Designing a minibinder for a peptidase C39 protein

The target is a peptidase C39 domain-containing protein from Tenacibaculum.

Target sequence: MNKIKFIEQPYHSKKCGQACLSMVTGKSIDEVCTILGKKWSTCIESDLQTLLNKEGYKTTLIRASGMKLKAIPNNSIVLLSYPNETRHFVLKSADKIYDPSVGVIDQMLAYIEVLHYLTFEKS

Starting binder: MLSEQEIYDVAKEWVARYYPILGSPEVVPELARDLARYLTEGVPPGSEAMESLNEEQREAFRRGAKEAIEELAALEQ

Folding the sequences together gives this model.
Amino acid sequence: MNKIKFIEQPYHSKKCGQACLSMVTGKSIDEVCTILGKKWSTCIESDLQTLLNKEGYKTTLIRASGMKLKAIPNNSIVLLSYPNETRHFVLKSADKIYDPSVGVIDQMLAYIEVLHYLTFEKS
Amino acid sequence: MLSEQEIYDVAKEWVARYYPILGSPEVVPELARDLARYLTEGVPPGSEAMESLNEEQREAFRRGAKEAIEELAALEQ
């Protein structure tokens, strides 16, 4: 069980997915962008799950509409949606939320909804 | 329901609390707007004030953000 080192996304970036992958795999954000062929927005299935599987993780993608973030298992990348439908990725591990935009926090505000989550386990 | 003004006011309070580390009182409103916009709209912080922060100052901003989120979550209840 490896301790997560927080990695902040660059300002003005849409690299929250890449930052979450970076925290999980230990690769830099730039390296993740290169592997994915994407500098910006990522898809939880085609980008995140695919890369983690390729890196030897066992993963499960779950549709989580209506779940609270507290109920999401640790070692998950979580896709969130704001009321204006802006989407955001965070990493949940050891009951902490690693949010590439604002740091390590204990919770998200209740109006921010969970859409999906992707569990990962090193096999 | 939290209003945009409530979110901004709490964000400003907590960002201002770390002003001695942040270096200048002039950046506090801009950083507070960054945090408030992130919390309400999901827009990543990226203002000129945010870009001007060194690593220690960015850590202070993140501590302020965590405290603001905790207070706002309590207000939601």

All structures and binding changes described here are computational predictions rather than experimental observations.

1. Problem: What happens when the binder takes the helix 4 swaps p.Arg58Tyr and p.Ile69Ala? Solution: The mutant ranks far worse than the start. Binder Arg58 originally forms a salt bridge with target Glu8 and a hydrogen bond with target Tyr11, while Ile69 rests against target Ile105 and Gln107. Losing charge or bulk could explain why no reliable binding mode emerges.

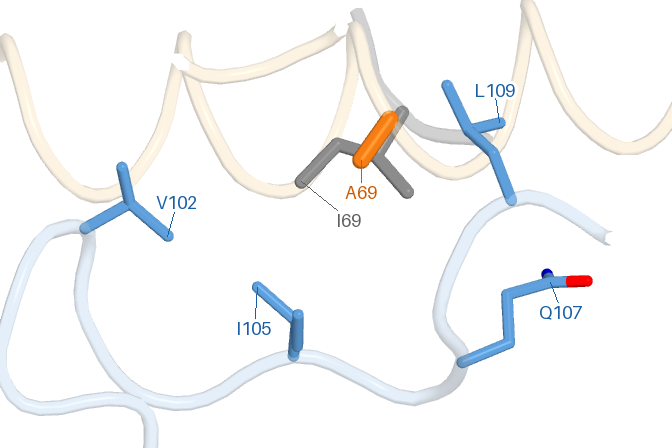
Swap p.Ile69Ala overlaid on the earlier pose near target Ile105 and Gln107, with the old side chain gray, the new orange and target residues blue. Here and below, any dashes link polar atoms that lie close in one sampled model; only those that persist from model to model count as bonds in the text.

2. Problem: How do p.Gly42Arg and p.Glu76Ala compare with the start? Solution: Predicted binding is greatly reduced, and the binder's placement is uncertain. Arginine may crowd the loop where Gly42 grazes target Tyr82 and Thr86. In helix 4, alanine cannot reproduce Glu76's hydrogen bond to the backbone of target Ala110.

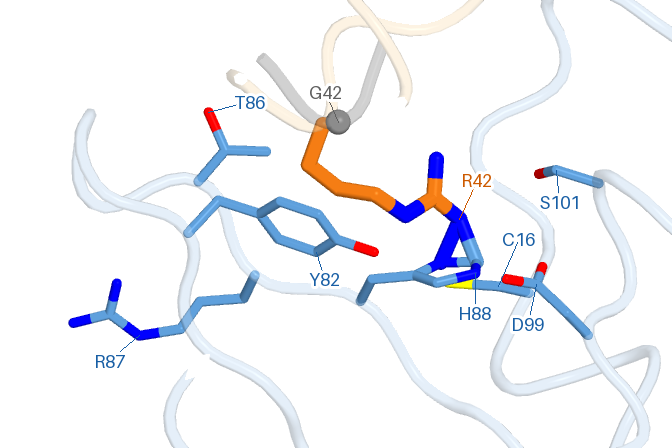
Swap p.Gly42Arg near target Tyr82, Thr86 and His88.

3. Problem: What about p.Gly42Trp with p.Ala73Leu? Solution: This mutant comes out far behind in the prediction. Both swaps enlarge small residues, Gly42 beside target Thr86 and helix 4's Ala73 against target Gln107. Crowding is plausible, though there is no dependable structure to show it.

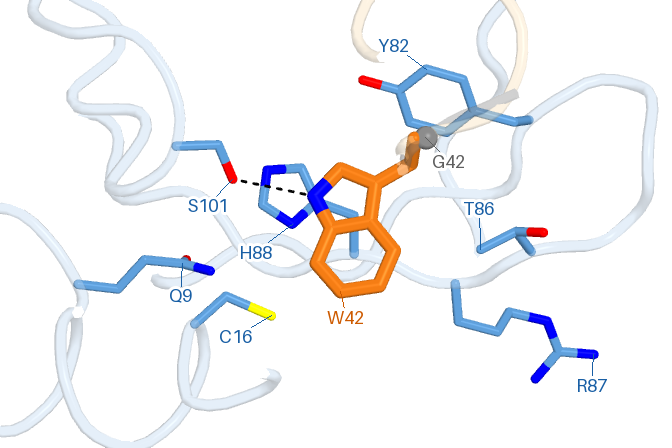
Swap p.Gly42Trp near target Tyr82, Thr86 and His88.

4. Problem: How does the binder respond to p.Glu51Arg and p.Ile69Ala? Solution: It is expected to be a much weaker binder, with no settled placement. Glu51 in helix 3 lies against target Tyr11 and hydrogen-bonds to target His12. Reversing its charge may disrupt this patch, while alanine probably gives up Ile69's hydrophobic packing.

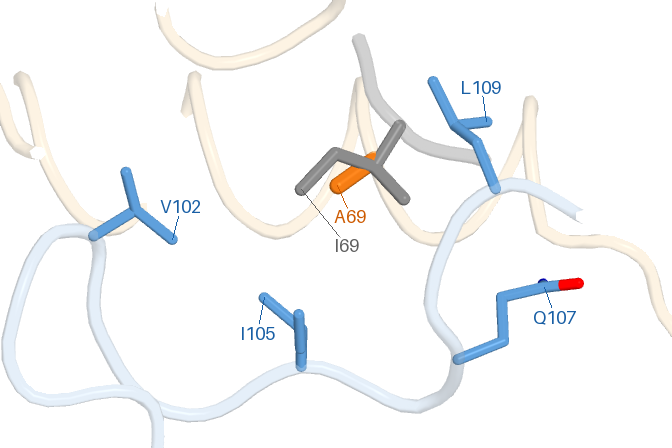
Swap p.Ile69Ala overlaid on the earlier pose near target Ile105 and Gln107.

5. Problem: What follows from p.Pro44Arg and p.Arg62Lys? Solution: The pair is predicted to be very harmful, leaving the complex uncertain. Arg62 in helix 4 covers target Phe6, Val102 and Gly103 and pairs with target Glu8. Lysine keeps the charge but lacks the flat guanidinium group, and replacing Pro44 may loosen a binder loop.

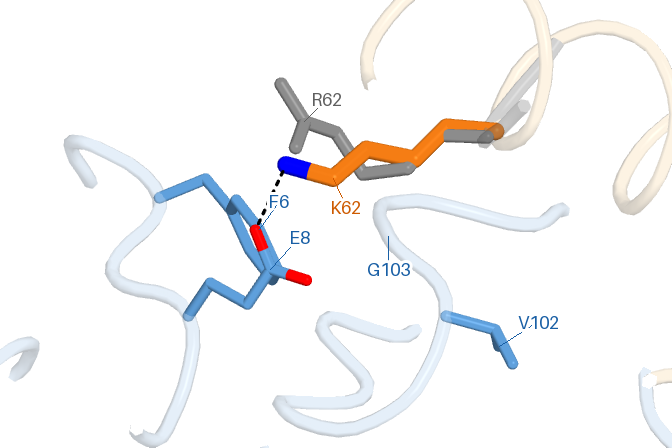
Swap p.Arg62Lys near target Phe6, Glu8, Val102 and Gly103.

6. Problem: Where do p.Leu35Ala, p.Glu51Val and p.Glu76Met lead? Solution: The mutant ranks far worse and cannot be placed reliably. Nonpolar side chains cannot replace the glutamates' hydrogen bonds to target His12 and Ala110. Leu35 in helix 2 only brushes target Val102, but might also support the binder's fold.

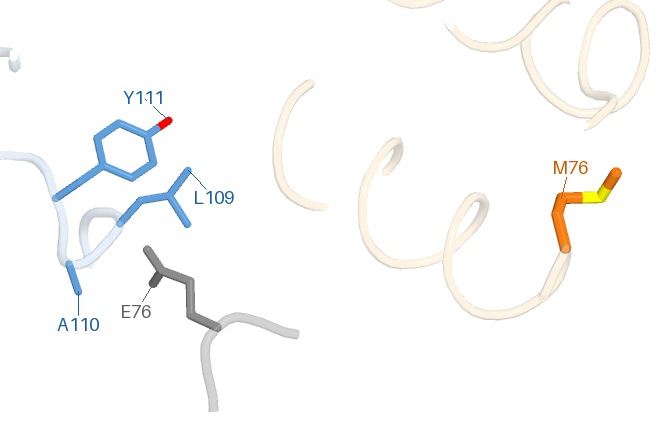
Swap p.Glu76Met overlaid on the earlier pose near target Leu109, Ala110 and Tyr111.

7. Problem: What is the effect of p.Glu41Asp and p.Ala73Ser? Solution: Predicted binding is improved, making this the best design so far. Asp41 in helix 2 keeps the backbone hydrogen bonds with target Asn84 and Thr86, and Ser73 still meets target Gln107. Some packing on target Tyr82 and Ser101 disappears, so the contacts do not explain the gain.

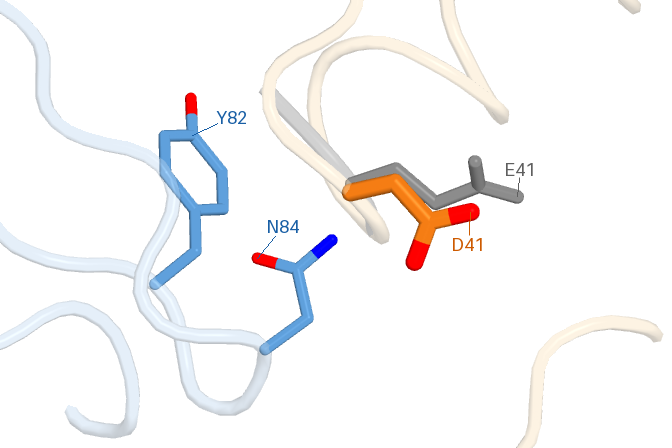
Swap p.Glu41Asp near target Tyr82 and Asn84.

8. Problem: With Asp41 and Ser73 carried forward, what do p.Met1Trp, p.Leu2Arg and p.Leu35Gln do? Solution: They put the mutant far behind in the prediction, without a trustworthy complex. Binder Met1 rests on target Tyr111, with Leu2 nearby. Added bulk and charge there, or polar Gln35 near target Val102, may suit these hydrophobic neighbours poorly.

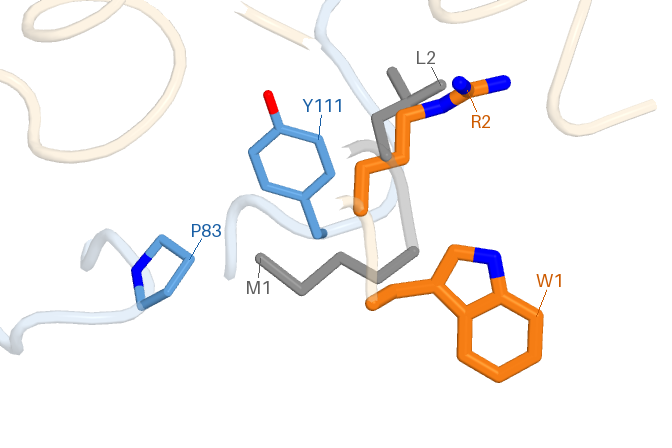
Swaps p.Met1Trp and p.Leu2Arg near target Pro83 and Tyr111.

9. Problem: How does a mutant with p.Tyr38His and p.Gly46Gln fare? Solution: It ranks worse than mutant 7. In helix 2, His38 keeps tyrosine's hydrogen bond to target Asp99 but loses those with target Tyr82 and His88, and binder Leu39 leaves target Leu109. These losses may outweigh the packing and backbone hydrogen bond that loop residue Gln46 gains with target His12.

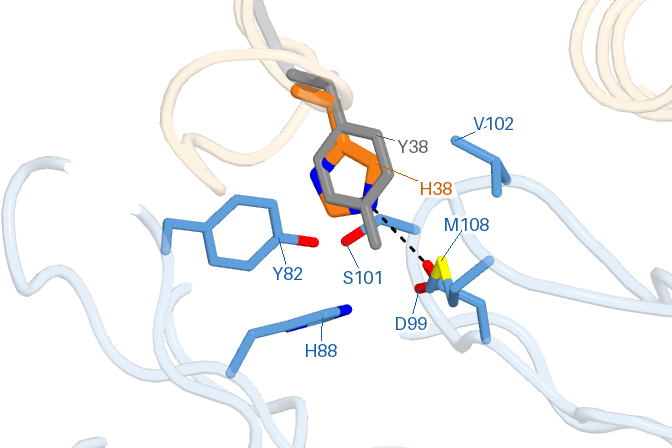
Swap p.Tyr38His near target Tyr82, His88 and Asp99.

10. Problem: What comes of p.Leu2Val, p.Leu39Ile and p.Pro45Gln? Solution: A much weaker binder is expected, and its position is unresolved. Leu39 in helix 2 contacts target Leu109 and shares a backbone hydrogen bond with target Tyr111. Isoleucine branches closer to the backbone and may fit badly, while losing Pro45 may relax the loop near target His12.

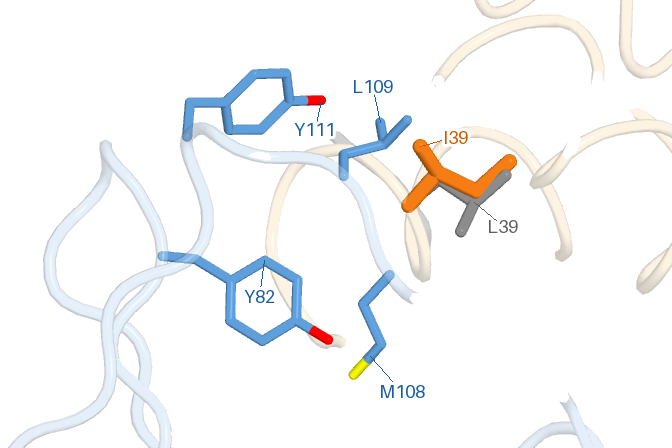
Swap p.Leu39Ile near target Tyr82, Leu109 and Tyr111.

11. Problem: And p.Ile7Val, p.Glu51Tyr and p.Leu72Phe together? Solution: Predicted binding is sharply reduced, with no convincing arrangement of the partners. The original residues, in helices 1, 3 and 4, touch target Tyr111, Tyr11 and Leu109 respectively. The new rings may be too bulky, but no swap is tested alone.

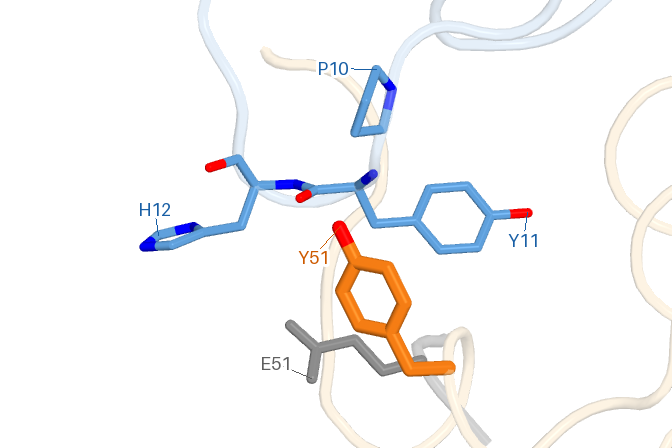
Swap p.Glu51Tyr overlaid on the earlier pose near target Tyr11 and His12.

12. Problem: What if p.Gly46Gln is paired with p.Pro29Glu? Solution: The mutant comes out ahead in the prediction and becomes the best design so far. Gln46 reaches target His12, which glycine hardly touches, although binder Ile7 loses its packing against target Tyr111. The added reach may help, but Glu29 in helix 2 could contribute despite having no lasting target contact.

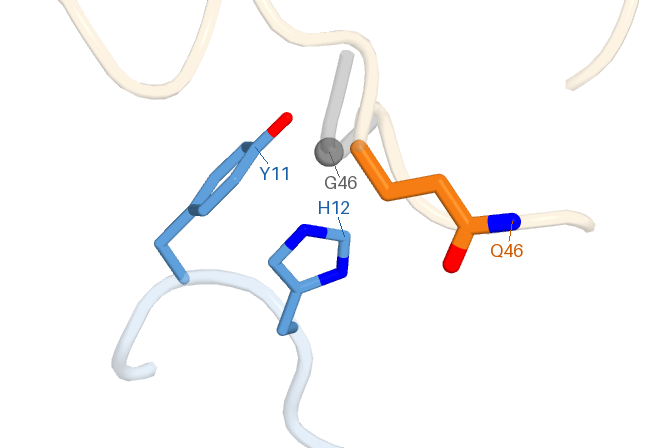
Swap p.Gly46Gln near target Tyr11 and His12.

13. Problem: Building on mutant 12, what do p.Tyr38His and p.Ser73Ala bring? Solution: They are predicted to be harmful and are not kept. His38 hydrogen-bonds to target Tyr82 and Asp99, but lacks tyrosine's bond to target His88 and its backbone bond with Tyr82. That may offset new contacts from binder Leu35 and Asp41. Ala73, like serine, meets target Gln107.

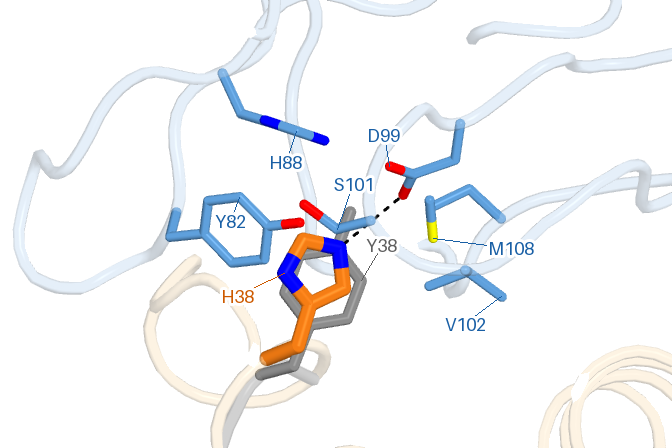
Swap p.Tyr38His near target Tyr82, His88 and Asp99.

14. Problem: What if mutant 12 takes p.Tyr38His, p.Met50Gly and p.Ser73Ala? Solution: It ranks better, and all three swaps enter the best design so far. Only Gly50 in helix 3 separates it from mutant 13, so that swap makes the difference in this setting. Methionine's packing against target Tyr11 largely vanishes, while His38 makes the backbone hydrogen bond with target Tyr82. Removing bulk perhaps lets the binder settle more comfortably.

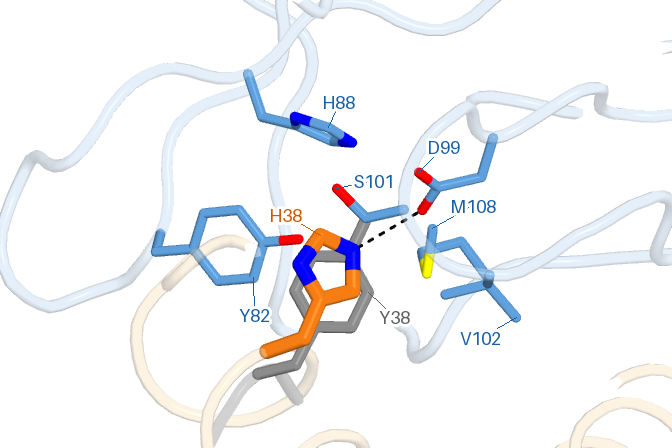
Swap p.Tyr38His near target Tyr82, His88 and Asp99.

15. Problem: How do p.Ile7Val, p.Arg58Lys and p.Arg62Lys affect mutant 14? Solution: Predicted binding is reduced. Neither lysine keeps its arginine's salt bridge with target Glu8, and Lys62 also loses target Val102, despite gains further along helix 4. Arginine's reach and shape appear to matter beyond its charge.

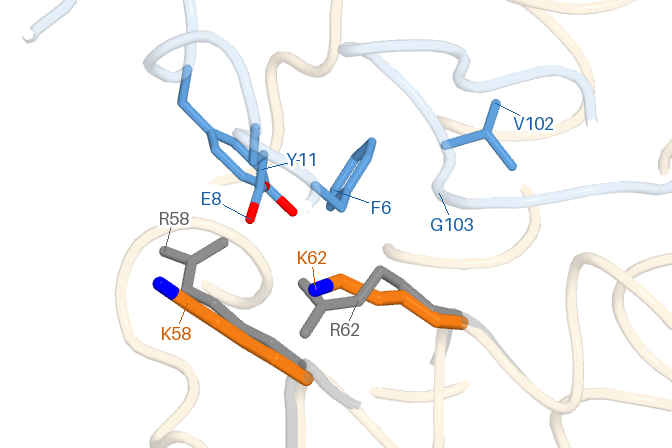
Swaps p.Arg62Lys and p.Arg58Lys near target Phe6, Glu8 and Val102.

16. Problem: What results from p.Gly50Phe, p.Glu51Gln and p.Ala65Ile? Solution: The mutant ranks far worse, with no dependable binding mode. The swaps restore bulk beside target Tyr11, neutralize a hydrogen-bond partner of target His12, and enlarge a helix 4 residue near target Val102. Any of these could be responsible.

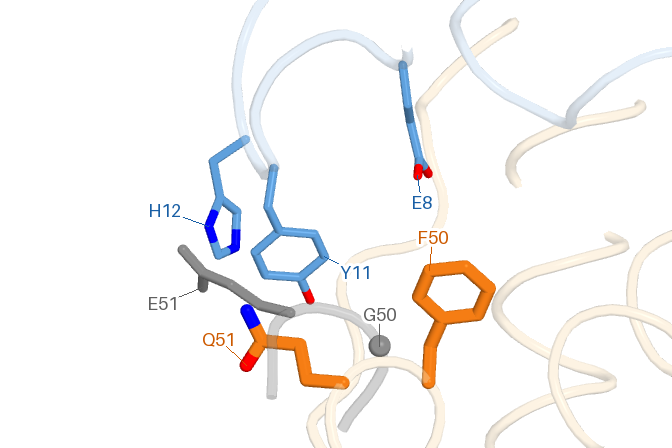
Swaps p.Glu51Gln and p.Gly50Phe near target Glu8, Tyr11 and His12.

17. Problem: What do p.Asp34Ser in helix 2 and p.Glu70Met in helix 4 do? Solution: They are predicted to be very harmful. Replacing Glu70 removes a like charge near target Asp106, yet neither new residue holds a target contact. Binder His38 loses its backbone bond with target Tyr82, Asp41 a hydrogen bond to target Asn84, and Leu72 its packing against target Leu109, suggesting an indirect disturbance.

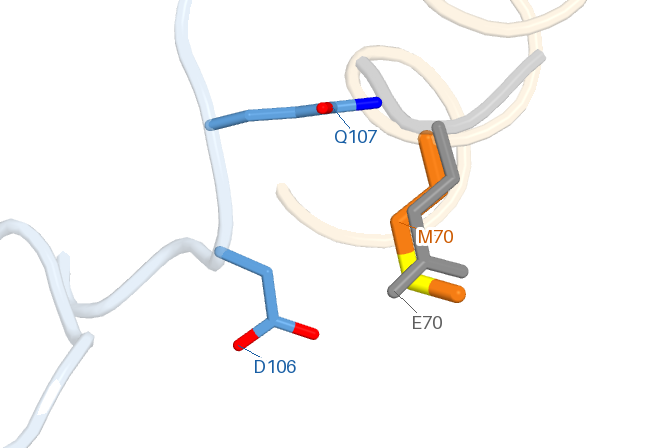
Swap p.Glu70Met near target Asp106 and Gln107.

The best design overall is mutant 14, which ranks far better than the start and has a confidently predicted interface. It carries p.Pro29Glu, p.Tyr38His, p.Glu41Asp, p.Gly46Gln and p.Met50Gly, with position 73 back to alanine.

Final binder: MLSEQEIYDVAKEWVARYYPILGSPEVVEELARDLARHLTDGVPPQSEAGESLNEEQREAFRRGAKEAIEELAALEQ

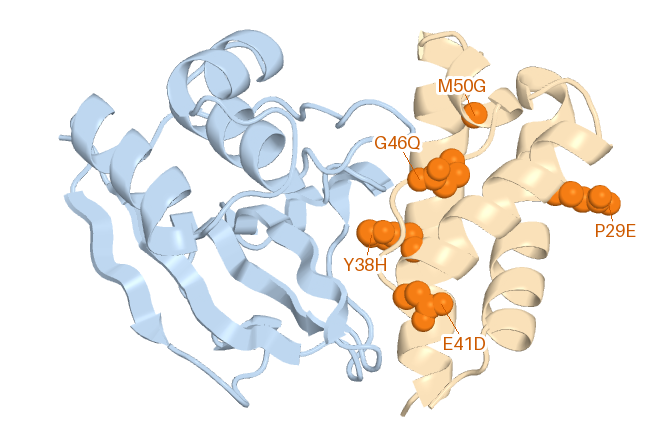
The final complex, with the target pale blue, the binder pale orange and side chains that differ from the start as orange spheres.

What does this target want from a binder? The predictions favor arginines at binder positions 58 and 62 facing target Glu8, and Lys66 pairing with target Asp106. Aliphatic Leu35, Leu39, Ile69 and Leu72 cover target Val102, Ile105 and Leu109. Hydrogen bonds run from Glu51 and Gln46 to target His12, from Asp41 to target Asn84, and from Glu76 to the backbone of target Ala110. Position 38 suits a polar ring reaching target Asp99, though histidine comes out ahead only alongside Gly50.

Since every mutant combines swaps, the cautions are inferences. The predictions disfavor bulk at binder positions 42 and 50, lysine in place of the arginines, and replacing Glu51, Glu76 or the prolines at 44 and 45. They also favor keeping Asp34 and Glu70, however dispensable their contacts make them look.